A nanobody against the bacterial protein CutA

The starting design was a nanobody of 117 residues that rested all three CDR loops on the bacterial divalent-cation tolerance protein CutA. All structures and binding effects described here were inferred by computation, not observed in experiments.

Target sequence: MMTFEPVVVLMTTPDIVTAEAVADRLLALRLCACVNIVPAVQSQFFWQGAFQSAAECLCVIKTGRHLLPQIEQAVRPVHPYEVPEIIALPVVWGNADFLAWVETTVS

Starting nanobody: QVQLQESGGGLVQPGGSLRLSCAASGSISSLYLLGWYRQAPGKQRELVAAILNDGYTYYADSVKGRFTISRDNAKNTVYLQMNSLKPEDTAVYYCTAFKYNDYGQYWGQGTQVTVSS

The two are predicted to dock like this:
């Protein structure tokens, strides 16, 4: 029996509609407990040899580590980037009732 | 490299209806989002409605139940059916698009919608 490992996934999207579509899909599939959407993020980066500046959205996704492969599979068909940013960070501490809710919700 | 052309704006009485159209041309095979923003005088441009290429739709709370977005893929055209129009819907309506693997947003020229008695 594996111990539940809560994680936070950070994912950017180019627009709020894509962010909401991803959130709705992950919630419908019970692949996350909640998604916070930050609607305005200024991004600056290199892409294909050029400086880029973009207004993007940031999704903050609360879920379990064991679901990460399924999350990527669910996101890739709806995400418009060839190389989408999807990274996971471990939750080193959280209040017990919140983490229990996350575990129960994604089971 | 993507051109967006709106039509269908005009003057209408409160409670009336208009249908906006936006024809996309140029390098359109990679568009994943078509949609509508609006901007009233002295206000920030706001997203009104959008449709993704898989059929997912978005509506601003202020227009839900009154506006309907749809697209005709054969004509590369997006439509905004605006019913039960109110004076606060008065704005320039802009068609917009996003492409796969592109960090820019494309815009049309805008079409004026005026809701007044």
């Amino acid at each position: 029996m594996m111990t539940f490992e809560p994680v936070v996934v950070l994912m950017t999207t180019p627009d709020i509609v894509t962010a909401e579509a991803v959130a709705d899909r992950l919630l419908a599939l019970r692949l996350c407990a909640c998604v916070n959407i930050v609607p305005a993020v200024q991004s600056q980066f290199f892409w294909q040899g050029a400086f880029q500046s973009a207004a993007e959205c940031l999704c903050v996704i609360k879920t379990g580590r064991h679901l990460l492969p399924q999350i990527e599979q669910a996101v890739r068909p709806v995400h418009p980037y060839e190389v989408p940013e999807i990274i996971a960070l471990p939750v080193v501490w959280g209040n017990a009732d919140f983490l229990a809710w996350v575990e129960t919700t994604v089971s | 490299q993507v051109q967006l052309q709106e039509s269908g704006g005009g003057l209408v009485q409160p409670g009336g209806s208009l249908r906006l159209s936006c024809a996309a041309s140029g390098s359109i095979s990679s568009l994943y989002l078509l949609g509508w923003y609006r901007q009233a005088p002295g206000k920030q441009r706001e997203l009104v409605a959008a449709i993704l290429n898989d059929g997912y739709t978005y509506y601003a709370d202020s227009v839900k139940g009154r506006f309907t977005i749809s697209r005709d893929n054969a004509k590369n055209t997006v439509y905004l059916q605006m019913n039960s129009l109110k004076p606060e819907d008065t704005a320039v309506y802009y068609c917009t698009a996003f492409k796969y693997n592109d960090y820019g947003q494309y815009w049309g020229q805008g079409t004026q919608v005026t809701v007044s008695s």

Residues are numbered sequentially along each chain, not by an antibody scheme. The nanobody's Leu33, Ala50, Leu52, Tyr56 and Tyr58 gathered around Val17, on a CutA helix. Its Tyr32 and Phe98 met the target's Asp15, while CDR3 ran along the target loop from Pro80 to Glu82 and reached nearby strands. Each step altered the parent sequence, meaning the best design so far. Substituted residues always belong to the nanobody, and their contact partners to CutA.

1. We began with Tyr56→Trp + Tyr100→Gly + Asn101→Lys. In CDR2, Tyr56 had lain against Val17 and Ala21 and hydrogen-bonded to Asp24. In CDR3, Tyr100 had touched Pro80, and Asn101 had bonded to the backbone of Pro80 and Glu82. The variant scored far below the parent sequence and could not be placed reliably, leaving the responsible substitution unclear.

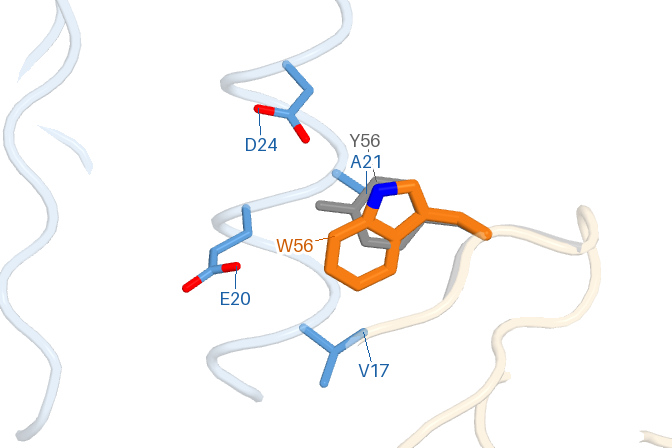
Tyr56→Trp overlaid on the earlier pose near CutA's Val17, Ala21 and Asp24, with the old side chain gray, the new one orange and target residues blue. In every panel, a dashed line is a polar contact in that particular model; a bond that most other predictions lack is treated as absent in the text.

2. Next came Tyr32→Arg + Asp54→His + Tyr56→Lys. Tyr32, in CDR1, had hydrogen-bonded to Asp15 and touched Pro80, Asp54 had grazed Val78, and Tyr56 had covered the helix. This was predicted to impair binding severely. No dependable pose emerged, so adding positive charge near an acidic surface was apparently not enough.

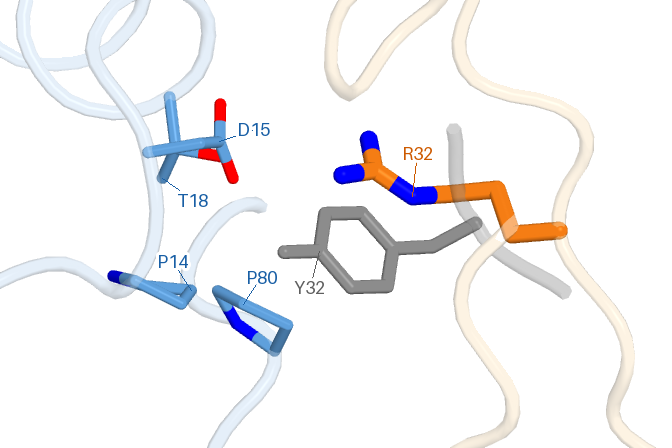
Tyr32→Arg overlaid on the earlier pose, near CutA's Asp15, Thr18 and Pro80.

3. Tyr32→Phe + Asn101→Met + Tyr103→Leu replaced two hydrogen-bonding residues and the CDR3 tyrosine that had nestled against Phe45, Trp47, Ala54 and Tyr81. By the model, the variant was far less likely to bind. Its placement was uncertain, though losing three polar groups together may have mattered.

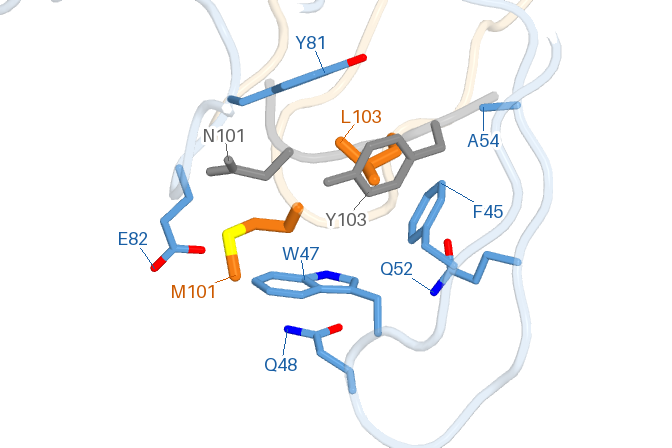
Tyr103→Leu + Asn101→Met, with CutA's Phe45, Trp47, Tyr81 and Glu82.

4. Tyr32→His + Asn101→Asp + Tyr103→Phe revisited those positions, which had met Asp15, the Pro80 loop and the aromatic patch around Phe45. The combination scored far below the parent sequence. Without a trustworthy pose, contacts could not explain why.

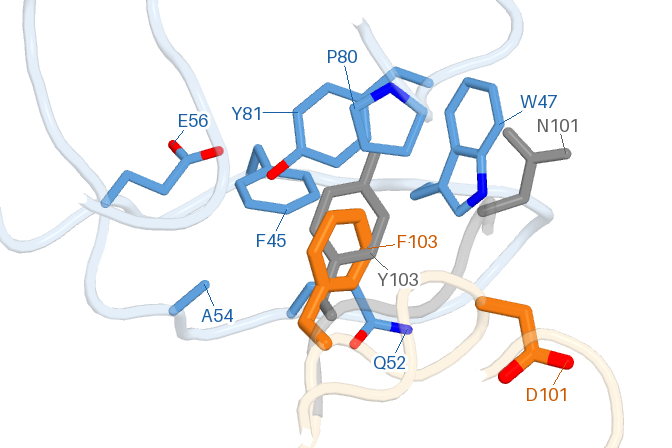
Tyr103→Phe + Asn101→Asp, with CutA's Phe45, Trp47, Pro80 and Tyr81.

5. Phe98→Arg + Asn101→Asp changed a CDR3 ring that had leaned on Asp15 and the asparagine holding the Pro80 loop. The pair was predicted to improve binding and entered the parent sequence. Arg98 formed a salt bridge with Asp15, while Asp101 kept the bonds to the loop's backbone despite the like charge of Glu82. The nanobody's Tyr32 and Leu33 left Asp15, with Tyr32 now bonding to Thr18 and the Val78 backbone. Giving a carboxylate a positive partner plausibly helped, although neither substitution was tested alone.

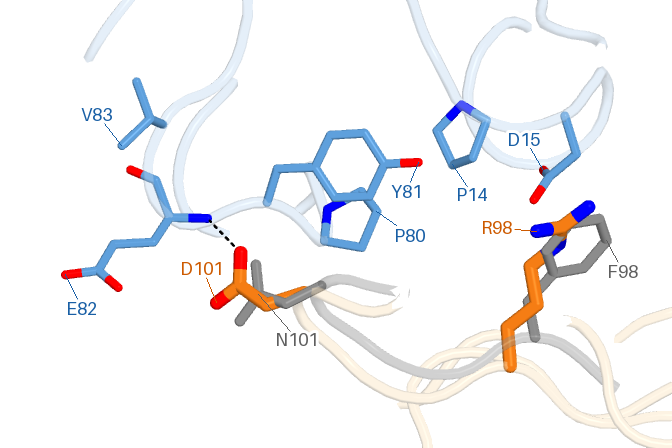
Phe98→Arg + Asn101→Asp, with CutA's Asp15, Pro80 and Glu82.

6. Tyr32→Phe + Asp101→Tyr followed. Tyr32 had bonded to Thr18 and Val78, and Asp101 to the backbone of Pro80 and Glu82. The result scored below the parent sequence. Both new rings made contact, and the main-chain bond to Pro80 survived, but the other hydrogen bonds vanished, which probably accounted for the decline.

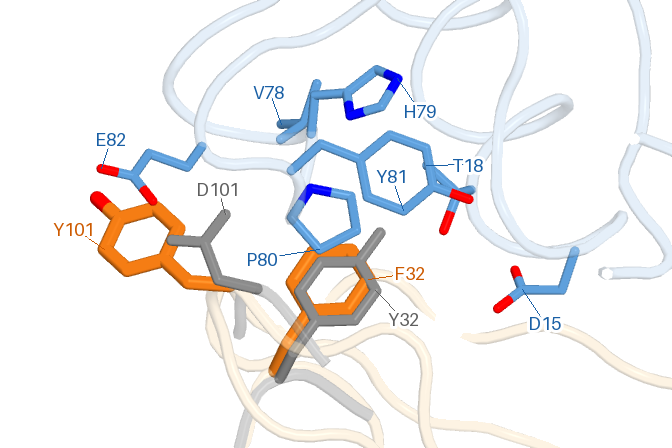
Tyr32→Phe + Asp101→Tyr, with CutA's Thr18, Val78, Pro80 and Glu82.

7. Leu33→Ser + Leu52→Thr + Tyr100→Leu exchanged two leucines resting on Val17 and the ring against Pro80. Predicted binding fell sharply, with no reliable pose. Small polar side chains may have been poor cover for the valine, though the lost ring could also have contributed.

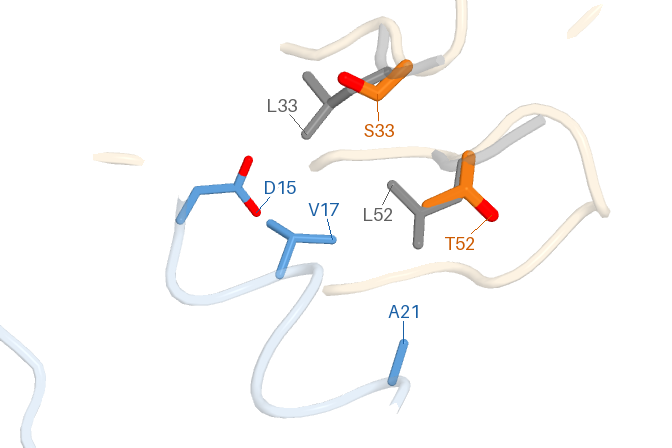
Leu33→Ser + Leu52→Thr overlaid on the earlier pose, near CutA's Asp15, Val17 and Ala21.

8. In Leu33→Phe + Asp102→Arg, the leucine had contacted Val17, while the aspartate had only brushed Tyr81. The model made this variant much less likely to bind and could not settle its position. Crowding at Val17 and the charge reversal in CDR3 were both possible causes.

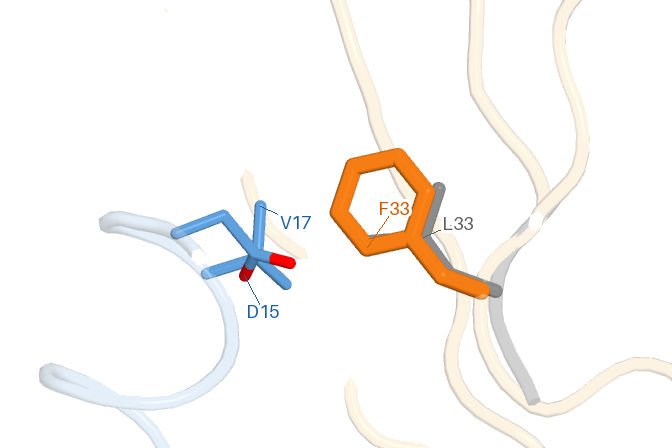
Leu33→Phe overlaid on the earlier pose, near CutA's Asp15 and Val17.

9. Leu52→Met + Tyr56→Ile + Asp101→Asn altered two residues on Val17 and restored the original residue beside Glu82. It scored far below the parent sequence. No pose was convincing, but isoleucine could not have supplied the tyrosine's hydrogen bond to Asp24, one possible cost.

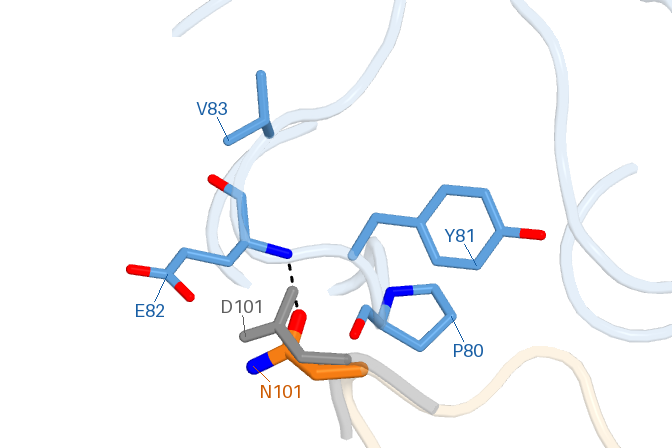
Asp101→Asn, with CutA's Pro80, Tyr81 and Glu82.

10. Tyr56→Ser + Arg98→Thr + Asp101→Ile replaced the partners of Asp24, Asp15 and the Glu82 backbone. These substitutions were predicted to impair binding greatly. The complex was poorly defined, perhaps because separate polar anchors were disturbed at once.

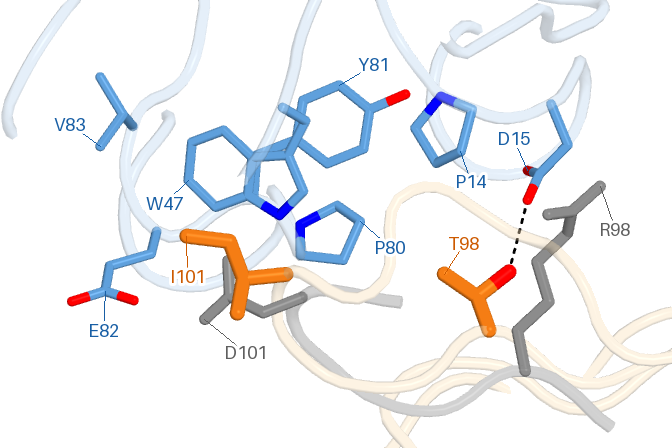
Arg98→Thr + Asp101→Ile, with CutA's Asp15, Pro80 and Glu82.

11. Asp54→Val + Asp101→Asn changed one acid at the fringe of Val78 and another close to Glu82. The variant scored about level with the parent sequence, which was retained. Val54 only skimmed Pro77 and Val78, and Asn101 preserved the bonds to the loop's backbone. Removing the like charge brought no evident gain, suggesting that those bonds mattered more than charge here.

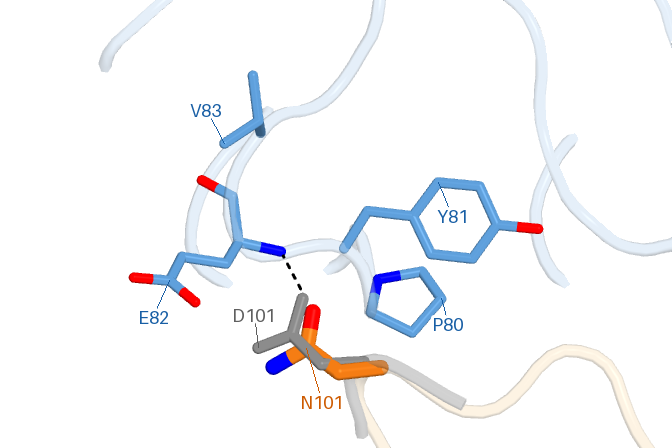
Asp101→Asn beside CutA's loop from Pro80 to Val83.

12. The next step was Tyr32→His + Asp102→Glu + Tyr103→Arg. Tyr32 had engaged Thr18, Val78 and Pro80, Asp102 had brushed Tyr81, and Tyr103 had lain against Phe45, Trp47 and Tyr81. By the model, this variant was more likely to bind, and it became the parent sequence. His32 kept the Thr18 bond and Pro80 contact, while Glu102 stayed peripheral. Arg103 lay along Phe45, Ala54 and Tyr81, hydrogen-bonded to Tyr81 and formed a salt bridge with Glu56. Its long chain and charged tip seemed suited to an aromatic patch with an acidic edge, but its share of the gain was not isolated.

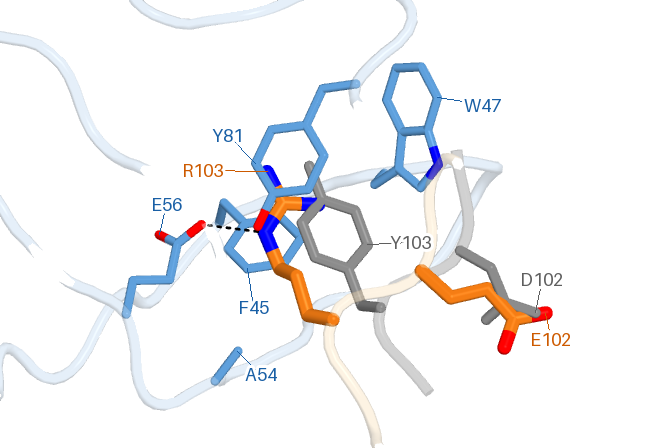
Asp102→Glu + Tyr103→Arg, with CutA's Phe45, Ala54, Glu56 and Tyr81.

13. Ala50→Ile + Asp54→Ala + Tyr56→Asp reworked CDR2, where Ala50 and Tyr56 had met Val17 and Asp54 had grazed Val78. It scored far below the parent sequence and had no credible placement. Isoleucine may have crowded Val17, and aspartate may have been repelled by Glu20 and Asp24.

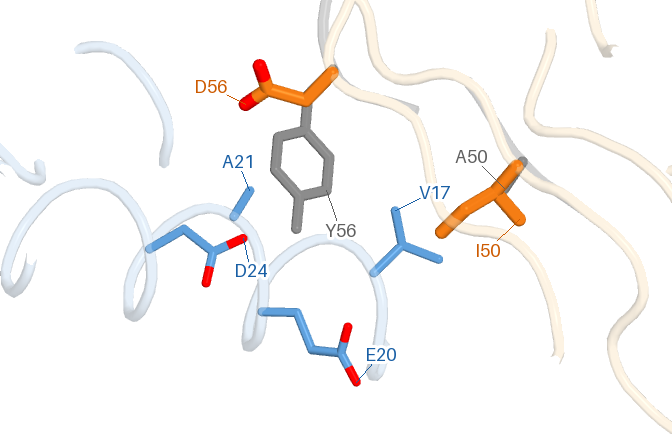
Ala50→Ile + Tyr56→Asp overlaid on the earlier pose, near CutA's Val17, Glu20 and Asp24.

14. His32→Tyr + Asp101→Asn + Glu102→Asp restored three starting residues. His32 had bonded to Thr18, Asp101 had held the Pro80 loop, and Glu102 had skimmed Pro14 and Tyr81. The reversion was predicted to impair binding. Tyr32 touched Pro80 without bonding to Thr18, Asn101 kept the loop bonds, and Asp102 made no lasting contact. Since Arg103 remained, at least one reverted residue apparently mattered, possibly the histidine.

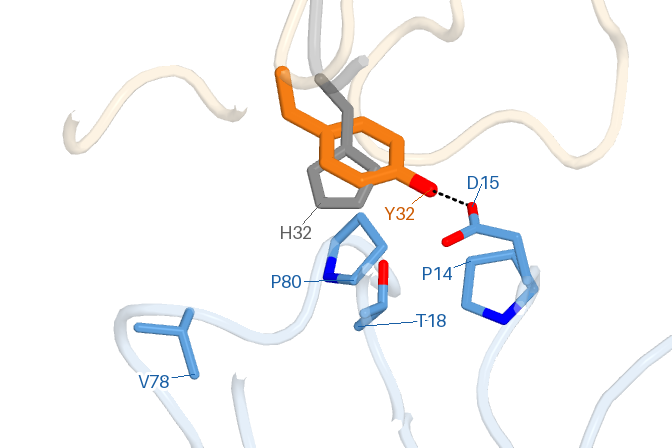
His32→Tyr, with CutA's Asp15, Thr18, Val78 and Pro80.

15. Leu52→Ala + Tyr58→Asp changed two neighbors of Val17, of which the tyrosine had also touched Glu20. Binding became far less likely, by the model, and the pose was unresolved. The shorter side chains presumably uncovered Val17 while setting an acid beside Glu20.

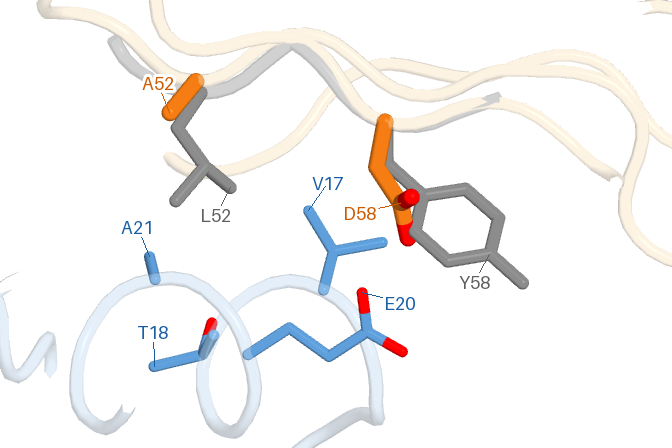
Leu52→Ala + Tyr58→Asp overlaid on the earlier pose, near CutA's Val17 and Glu20.

16. Arg98→Asn + Tyr100→Phe + Arg103→Leu replaced the arginines paired with Asp15 and Glu56, along with the tyrosine on Pro80. The variant scored far below the parent sequence. Asn98 had no consistent partner, Phe100 still met Pro80, and Leu103 touched only Ala54 and Tyr81. Losing both salt bridges was the likeliest explanation, and a new hydrogen bond from the nanobody's His32 to Asp15 did not compensate.

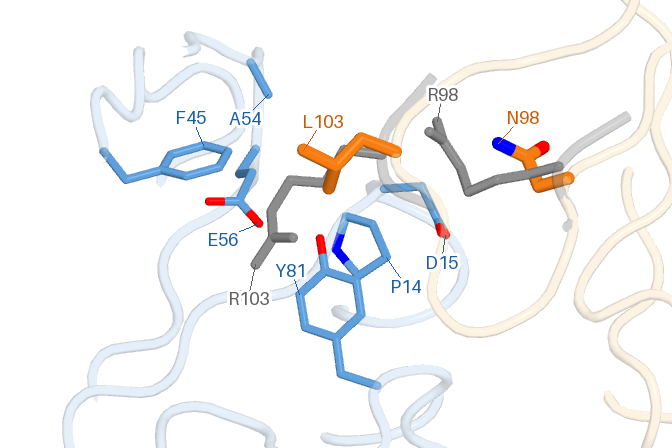
Arg98→Asn + Arg103→Leu, with CutA's Asp15, Ala54, Glu56 and Tyr81.

17. Tyr58→His + Tyr100→Glu + Glu102→Arg changed the ring on Val17 and Glu20, the ring on Pro80 and a peripheral acid. A large loss of binding was predicted. With no secure pose, the cause stayed open, although reduced nonpolar contact was a candidate.

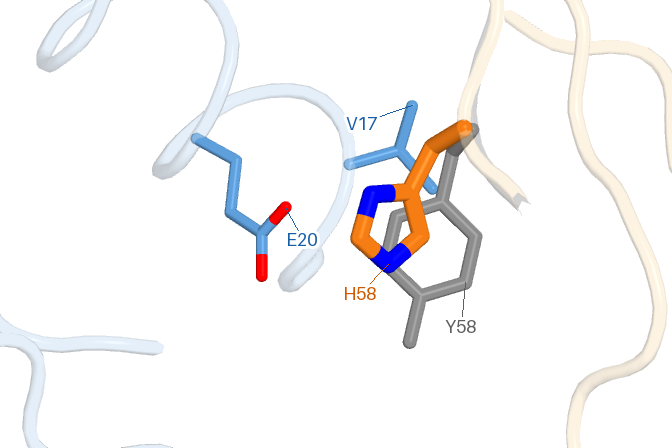
Tyr58→His overlaid on the earlier pose, near CutA's Val17 and Glu20.

The best design came from step 12 and carried Tyr32→His + Phe98→Arg + Asn101→Asp + Asp102→Glu + Tyr103→Arg. It scored far above the start, and its interface was predicted with moderate confidence.

Final nanobody: QVQLQESGGGLVQPGGSLRLSCAASGSISSLHLLGWYRQAPGKQRELVAAILNDGYTYYADSVKGRFTISRDNAKNTVYLQMNSLKPEDTAVYYCTARKYDERGQYWGQGTQVTVSS

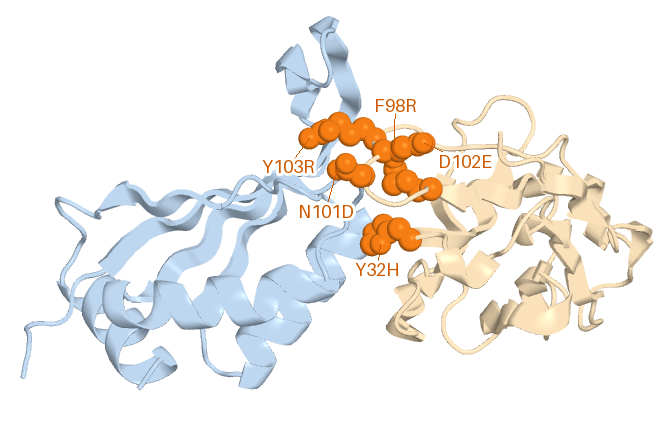
The final complex, with CutA pale blue, the nanobody pale orange and side chains that differ from the start as orange spheres.

What did CutA want from a binder? The predictions favored a nonpolar cradle for its Val17, built from the nanobody's Leu33, Ala50, Leu52, Tyr56 and Tyr58, with Tyr56 also bonding to the target's Asp24. Every variant that altered this group scored far lower, although each carried several substitutions.

Beyond that cradle, they favored arginines at nanobody positions 98 and 103, facing the target's Asp15 and Glu56, and histidine at 32, bonding to its Thr18. Along CutA's Pro80 loop, the preferred designs kept an aromatic ring at nanobody position 100 and a short hydrogen-bonding residue, aspartate or perhaps asparagine, at 101. Nanobody positions 54 and 102 made little contact, though both variants with arginine at 102 fared badly. The predictions argued against resizing the cradle, placing acids opposite the target's Glu20 and Asp24, and trading well-placed polar partners for purely hydrophobic ones.